Engineer: The surface this binder covers is mostly a helical face of the target, where leucine and tyrosine sit beside a run of acidic and polar side chains, with more acidic residues on the neighbouring strands and loop. The target is a bacterial polymerase beta nucleotidyltransferase domain-containing protein, and the design is a 93-residue minibinder.

Target sequence: MKYGLSEEVINKINSVFAKYPQIKKVILYGSRAKGNYKNGSDIDLSLLGNEIALSLLYKIENSLDDLLLPYTFDLSVYSDIKSNELKEHIDRVGINFYSV

Starting binder: MTPEEQLALLEETLDLAARLIEAIKAHKIPPKSRRKFLRKAEEVQAELEKFQAIFERDGHLSASQAEAVMIFNDHLGHQGRQHERAVAAYAAQ

Backbone model:
């Protein structure tokens, strides 16, 4: 168990990311990165990579939703984040979840 | 995809976006979740409106633009199901 997720769940999620070469790195943040998550906590992920347009971001979200896991994903592209507070949070608590 | 098929898809997808936004506004869920659903749905709607304007100007979409509309259509379906689950979970409390 890492971040309240089984290794099988993590492997399934990472298998989705592996299909998209634009994704170079994925950062976990929020309660699961801090260790204060609850059973219903979102999986907060920020993507780093090249040319991740909005349609691609949503295609990735759709692929994650199709895994039919009992978790809700909150996906963003790190470079597109407008909130300085959110970026600082990710920089401070973020954990490498996936990298190529 | 022919221009006629592109237009039909655009109109269908804009309608899906509008209906999803109205459903989100009409149902009670935790406010933070509701704002997140609205933001995502409105973001898609804004992109579709840009594609609609392009179609009006050019009479067609590029292959990549048409693909984007198809992805947004699928995404609105996913968001609608996620929203329905959120409504059901909140009502069960």
């Amino acid at each position: 168990m890492k971040y309240g997720l089984s290794e099988e769940v993590i492997n399934k999620i990472n298998s989705v990311f592996a299909k998209y070469p634009q994704i170079k790195k994925v950062i976990l943040y929020g309660s699961r990165a801090k260790g204060n998550y609850k059973n219903g906590s979102d999986i907060d992920l920020s993507l780093l990579g090249n040319e991740i347009a909005l349609s691609l971001l949503y295609k990735i979200e759709n692929s994650l939703d199709d895994l039919l896991l009992p978790y809700t994903f909150d996906l963003s592209v790190y470079s597109d984040i407008k909130s300085n507070e959110l970026k600082e949070h990710i920089d401070r608590v973020g954990i490498n979840f996936y990298s190529v | 995809m022919t221009p006629e098929e592109q237009l039909a898809l655009l109109e269908e997808t804009l309608d899906l976006a509008a209906r999803l936004i109205e459903a989100i506004k009409a149902h009670k869920i935790p406010p933070k979740s509701r704002r997140k659903f609205l933001r995502k749905a409105e973001e898609v709607q804004a992109e579709l409106e840009k594609f609609q304007a392009i179609f009006e100007r050019d009479g067609h979409l590029s292959a990549s633009q048409a693909e984007a509309v198809m992805i947004f259509n699928d995404h609105l379906g996913h968001q609608g199901r996620q929203h329905e689950r959120a409504v059901a979970a909140y009502a069960a409390q």

How do they meet?

Analyst: Every structure and binding outcome here is a computed estimate, not a measurement. The binder uses its second and third helices. Its E43, V44, E47, I71 and F72 cover the patch around target L54, S55 and Y58. Binder K36 pairs with target D42 and D74, K40 with target E61, and E67 with target K59. Binder D74, H75, H78, Q82 and R85 follow the target helix past N62 to D65. Each candidate is compared with its parent, the best design so far.

Engineer: Does the K40L/E47A/D74H candidate hold onto the target as well as the starting design?

Analyst: No, it is predicted to hold on far less well. In the parent, binder K40 forms a salt bridge with target E61, E47 rests against target L54, and binder D74 hydrogen-bonds to target N62. The candidate has no reliable placement, so its new contacts are unknown and no single mutation can be blamed.

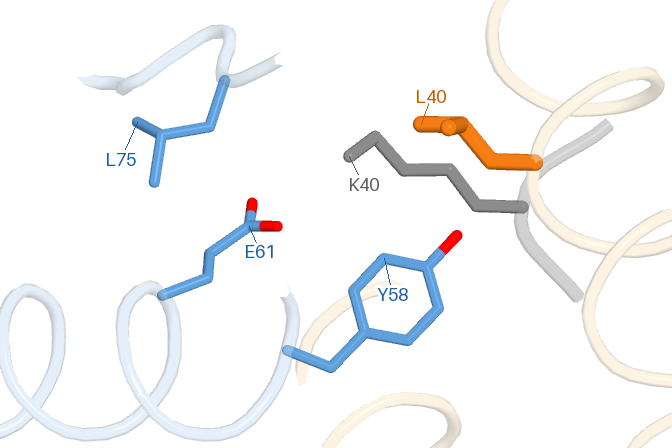
Binder K40L near target Y58, E61 and L75, with the old side chain in gray, the new one in orange and target residues in blue. The close-ups each come from a single predicted structure, whose polar contacts are dashed; some don't hold up in repeat predictions, and the text doesn't count them.

Engineer: Is I71A/F72H a stronger binder?

Analyst: No, it is predicted to be much weaker. On helix 3, alanine keeps only target S55 of the S55, Y58 and K59 that isoleucine covers. Histidine retains target L54 and Y58 but loses S55, and binder E43 leaves target L54. The pair probably removes too much nonpolar surface from this patch.

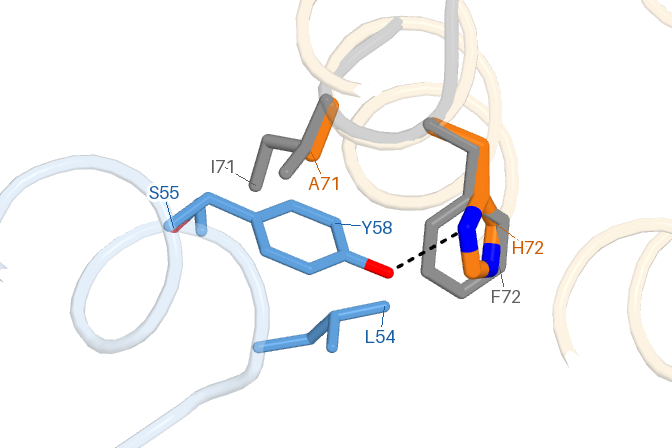
I71A/F72H beside target L54, S55 and Y58, with the old binder laid onto the new pose.

Engineer: Is binding preserved with H75F/Q79T?

Analyst: Preserved and improved, in the prediction, so this becomes the parent. Binder F75 gives up histidine's hydrogen bond to target N62 but lies against target Y58, E61 and N62. Binder Q79 only grazes target E61, and T79 makes no lasting contact. Ring packing is a plausible explanation, though the mutations are not separated.

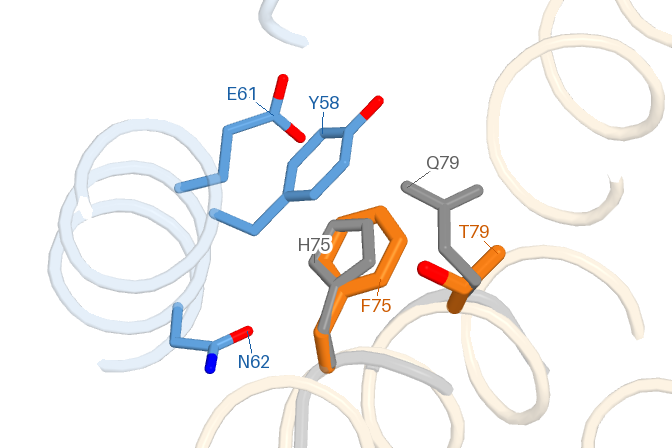
H75F/Q79T with target Y58, E61 and N62.

Engineer: Suppose D74H/F75Q/H78K were present. Would this be a poorer binder?

Analyst: Yes, a poorer one is predicted. Binder H74 loses aspartate's hydrogen bond to target N62, and Q75 keeps only target Y58. Binder K78 gains salt bridges to target E61 and D65, but binder Q82 and R85 both let go of that D65. The new charge pairs apparently fail to cover the losses.

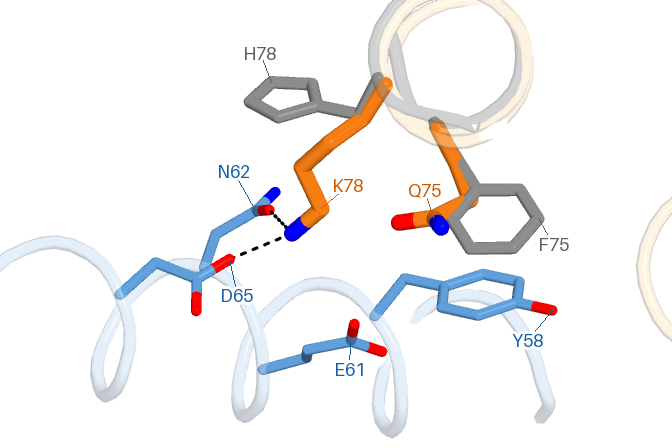
F75Q and H78K near target Y58, E61, N62 and D65, with the old binder overlaid on the new pose.

Engineer: Compared with the parent, does K40E/D74E/Q82G improve binding?

Analyst: No, predicted binding is on a par, and the parent stays. Binder E40 still touches target Y58 but faces a like charge in E61, binder E74 sits near target D66, and G82 loses the hydrogen bond to target D65. Rearrangement may compensate: binder K36 trades its salt bridges for the backbone of target F73, while binder R39 picks up target D74.

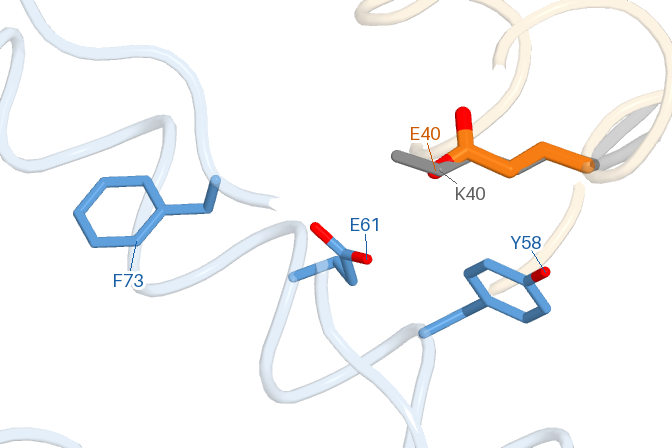
K40E with target Y58, E61 and F73.

Engineer: Is E43I/A68F predicted to bind less well than the parent?

Analyst: Yes, far weaker binding is predicted. Binder E43 on helix 2 touches target L54 and hydrogen-bonds to Y58, while A68 on helix 3 just brushes target S55. A bulky ring there might crowd the interface, but the candidate's position is too uncertain to tell.

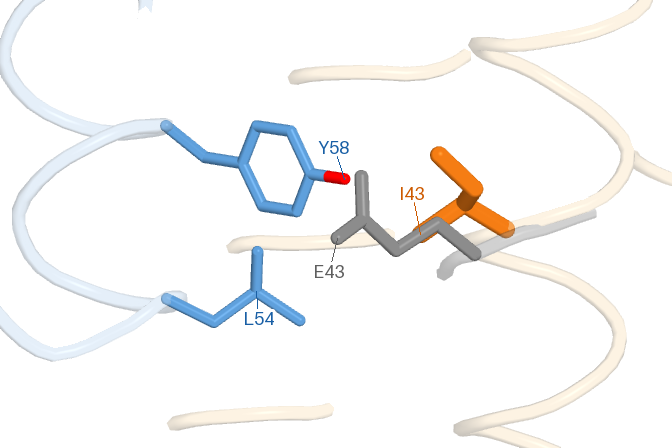
E43I beside target L54 and Y58.

Engineer: Does I71L/Q82H still hold on as well as the parent?

Analyst: No, its modelled hold is far weaker. Binder L71 touches target S55 and K59 just as isoleucine does, and H82 keeps the hydrogen bond to target D65. The losses lie elsewhere: binder F72 leaves target Y58, and F75 leaves target E61 and N62. A change of side-chain shape may be unsettling those rings.

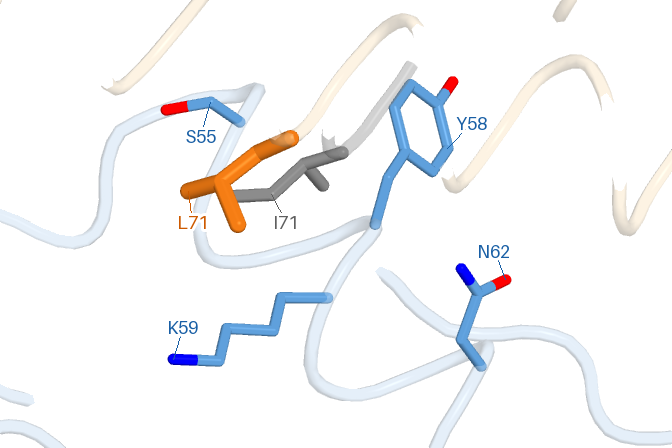
I71L among target S55, Y58, K59 and N62.

Engineer: Does F72T/Q82R make a stronger binder?

Analyst: No, a much weaker one is predicted. Binder F72 spans target L54, S55 and Y58, whereas the small threonine reaches only Y58. Binder R82 touches target D65 without glutamine's hydrogen bond, and E43 loses its bond to target Y58. Losing the broad ring is a likely contributor.

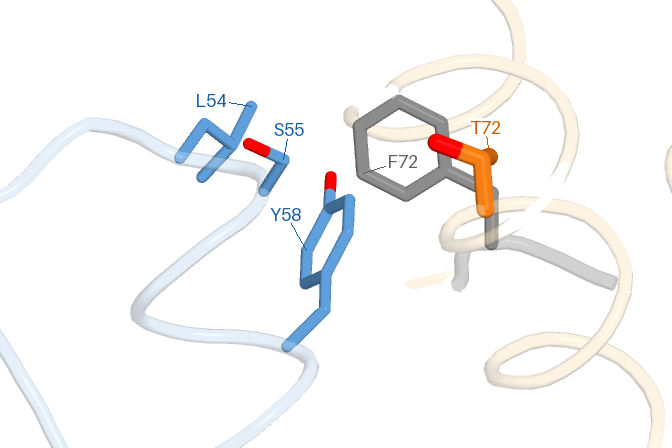
F72T with target L54, S55 and Y58.

Engineer: Is binding preserved in the E43Q/I71E/F75Q candidate?

Analyst: No, it is predicted to fall sharply, and no dependable bound arrangement emerges. In the parent, binder E43 meets target L54 and Y58, I71 meets S55 and K59, and F75 meets Y58, E61 and N62. Making the latter two binder positions polar plausibly raises the cost of burying them away from water.

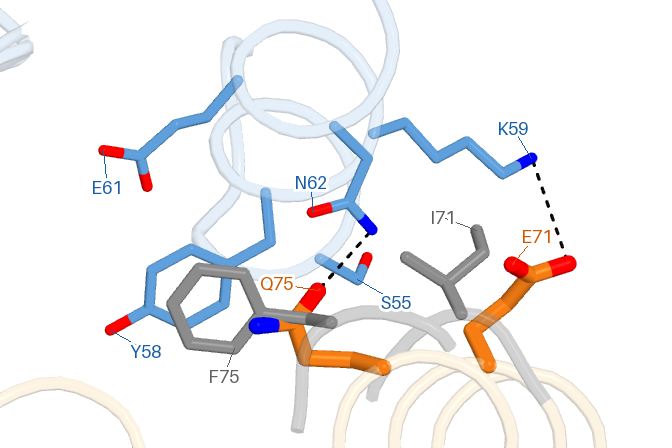
I71E and F75Q with target S55, Y58, K59, E61 and N62.

Engineer: Suppose the binder carried F72Y/F75I. Would it bind more poorly?

Analyst: Yes, far more poorly, by the prediction. Binder Y72 hydrogen-bonds to the backbone of target S55 but abandons L54 and Y58, while I75 meets target S55 and Y58 and leaves E61 and N62. The whole binder shifts, rearranging its polar contacts. New hydrogen bonds seem a poor exchange for the original packing.

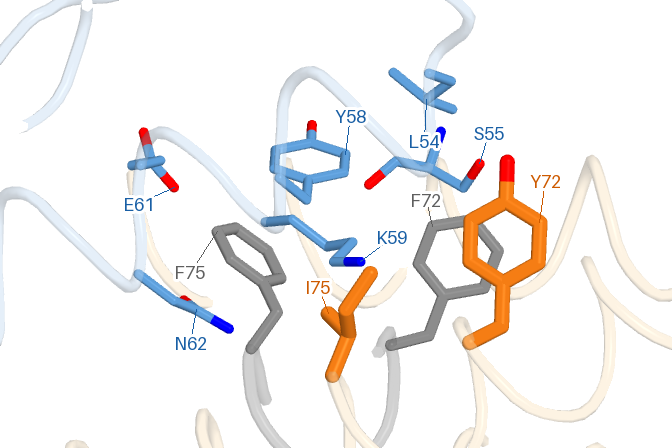
F72Y/F75I with target L54, S55, Y58, K59, E61 and N62.

Engineer: Against the parent, does E43L/T79Q improve binding?

Analyst: Yes, predicted binding improves, and this is the new parent. Binder L43 loses glutamate's hydrogen bond to target Y58 and only skims L54 and Y58, while the restored Q79 lightly touches target E61. These contacts do not explain the gain. Removing a negative charge near an acidic target may help.

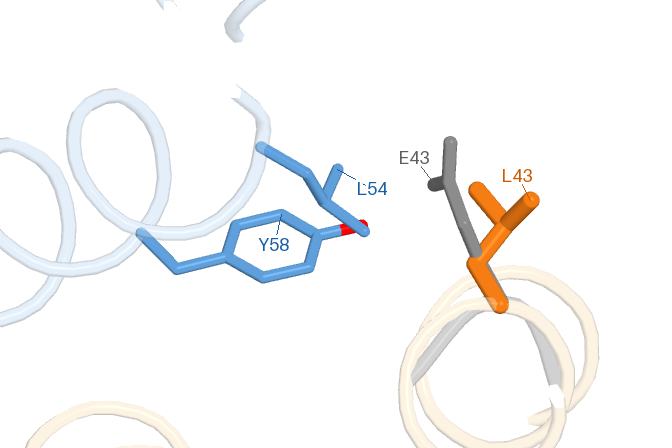
E43L beside target L54 and Y58.

Engineer: Would I71T/Q82K be expected to bind less well?

Analyst: No, comparable binding is expected, and the parent is kept. Binder T71 retains target S55 and K59, while K82 replaces a hydrogen bond to target D65 with salt bridges to E61 and D65. Threonine branches at its beta carbon like isoleucine, which may preserve the fit, although the lysine could be masking a loss.

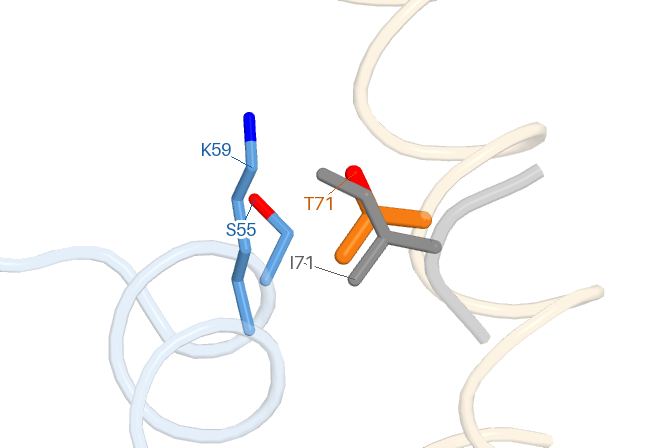
I71T against target S55 and K59.

Engineer: Does I71Q/D74E/R85H hold onto the target as well as before?

Analyst: No, it is predicted to hold far less well. In the parent, binder I71 sits on target S55 and K59, binder D74 bonds to target N62, and R85 hardly reaches target D65. The candidate has no trustworthy pose, so its contacts cannot explain the drop.

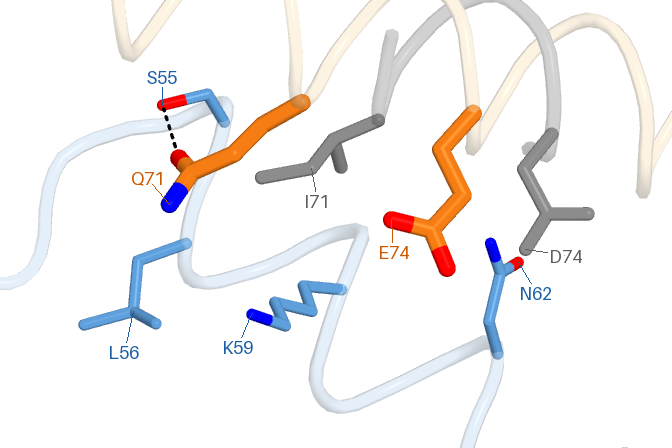
I71Q and D74E near target S55, L56, K59 and N62.

Engineer: Is K36M/F75H/H78R a stronger binder?

Analyst: Yes, it is predicted to be stronger, and it becomes the parent. Binder M36 exchanges lysine's salt bridges for packing against target D42, T72 and D74. Nearby, binder K32 pairs with target D44, R39 pairs with target D74, and K40 bonds to the backbone of target F73.

On helix 3, H75 keeps target Y58 and N62 and hydrogen-bonds to E61. Binder R78 retains histidine's packing on target N62 and D65, adding salt bridges to D65 and D66 and a bond to the N62 backbone. Arginine's long reach and broad charged tip seem suited to that acidic pair, but the credit belongs to the mutations together.

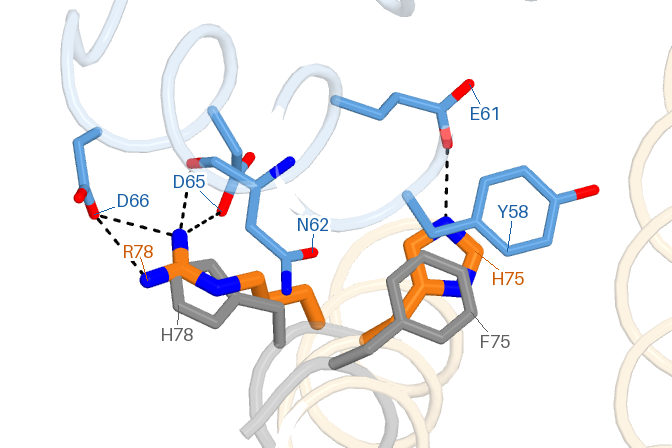
F75H and H78R with target Y58, E61, N62, D65 and D66.

Engineer: Is binding preserved with K40G/E67D/D74T?

Analyst: No, computed binding is greatly reduced. Binder K40 engages target Y58, E61, F73 and D74, whereas glycine scarcely reaches Y58 and may also loosen helix 2. The shorter binder D67 loses the salt bridge to target K59, and T74 loses the hydrogen bond to target N62. Any of these could contribute.

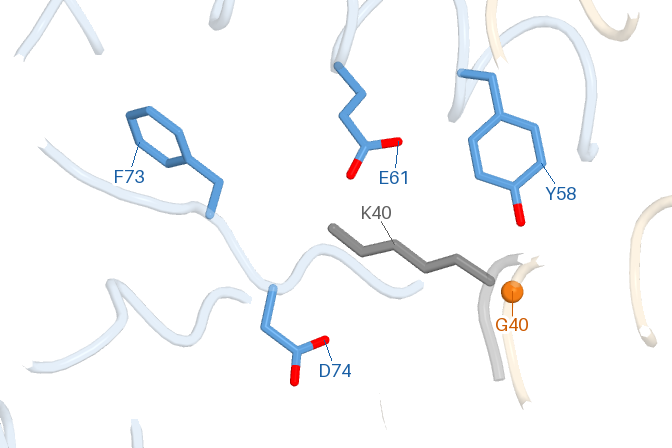
K40G with target Y58, E61, F73 and D74.

Engineer: Suppose K32D/K40E/L43V were present. Would binding be poorer?

Analyst: Yes, it is predicted to be far poorer. The charge reversals remove salt bridges to target D44 and E61 and the bond to the F73 backbone, and binder M36 and R39 lose target D74. Binder V43 still meets target L54. Repulsion is plausible, but K40E is tolerated in the earlier combination, so its cost probably depends on its surroundings.

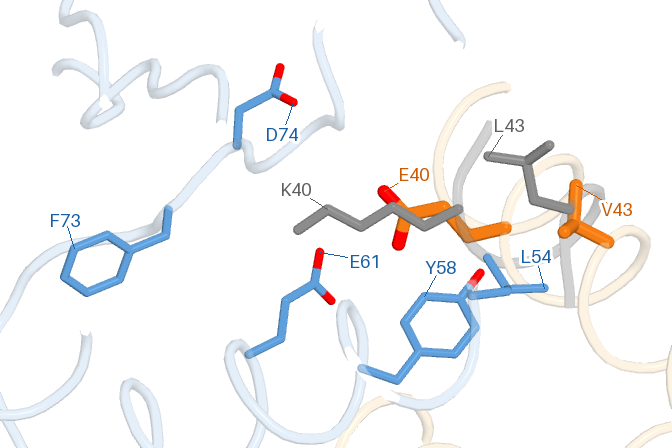
K40E and L43V with target L54, Y58, E61, F73 and D74.

Engineer: Relative to the parent, does L43M/R78Y improve binding?

Analyst: No, predicted binding declines steeply. Binder M43 touches target L54 as leucine does. Binder Y78 keeps the packing on target N62 and D65 and hydrogen-bonds to D66, but a neutral ring cannot replace arginine's salt bridges. That looks the likelier cause, though it is not isolated.

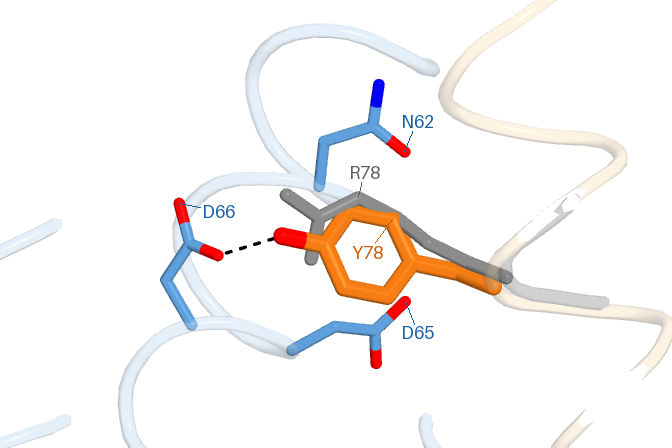
R78Y beside target N62, D65 and D66.

Engineer: Which design ranks best overall?

Analyst: The one resulting from K36M/F75H/H78R, predicted to bind far better than the start, with a confidently modelled interface. Binder positions 75 and 79 are back to their starting residues, so the net change is K36M/E43L/H78R.

Its sequence: MTPEEQLALLEETLDLAARLIEAIKAHKIPPKSRRMFLRKAELVQAELEKFQAIFERDGHLSASQAEAVMIFNDHLGRQGRQHERAVAAYAAQ

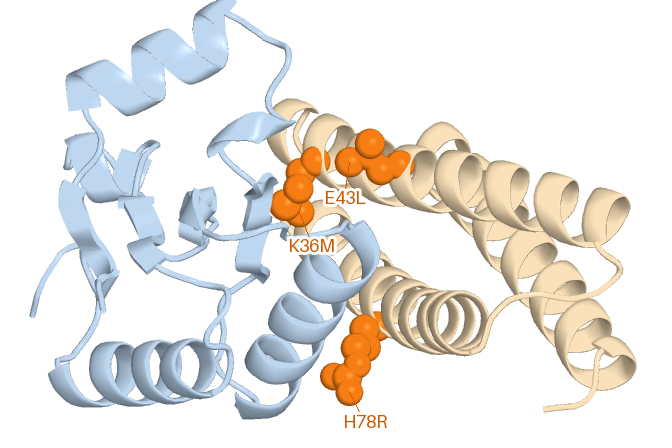
The whole final complex, with the target in pale blue, the binder in pale orange and side chains that differ from the start as orange spheres.

Engineer: What does this target want from a binder?

Analyst: The predictions favor nonpolar cover over target L54, S55 and Y58: phenylalanine at binder 72, a beta-branched isoleucine or threonine at 71, and L43 and V44 alongside. At binder 75, they favor a histidine or phenylalanine ring against target Y58, E61 and N62.

Around that core, they favor positive charges facing the target's acids: binder R78 at target D65 and D66, K40 at E61, R39 at D74 and K32 at D44, with binder M36 packing nearby. Binder E67 and D74 supply partners for target K59 and N62, while binder 82 appears more flexible.

They disfavor shrinking binder F72 or making it more polar, moving away from beta branching at 71, and stripping several charged contacts together. Since every candidate combines mutations, these preferences for individual positions remain inferences.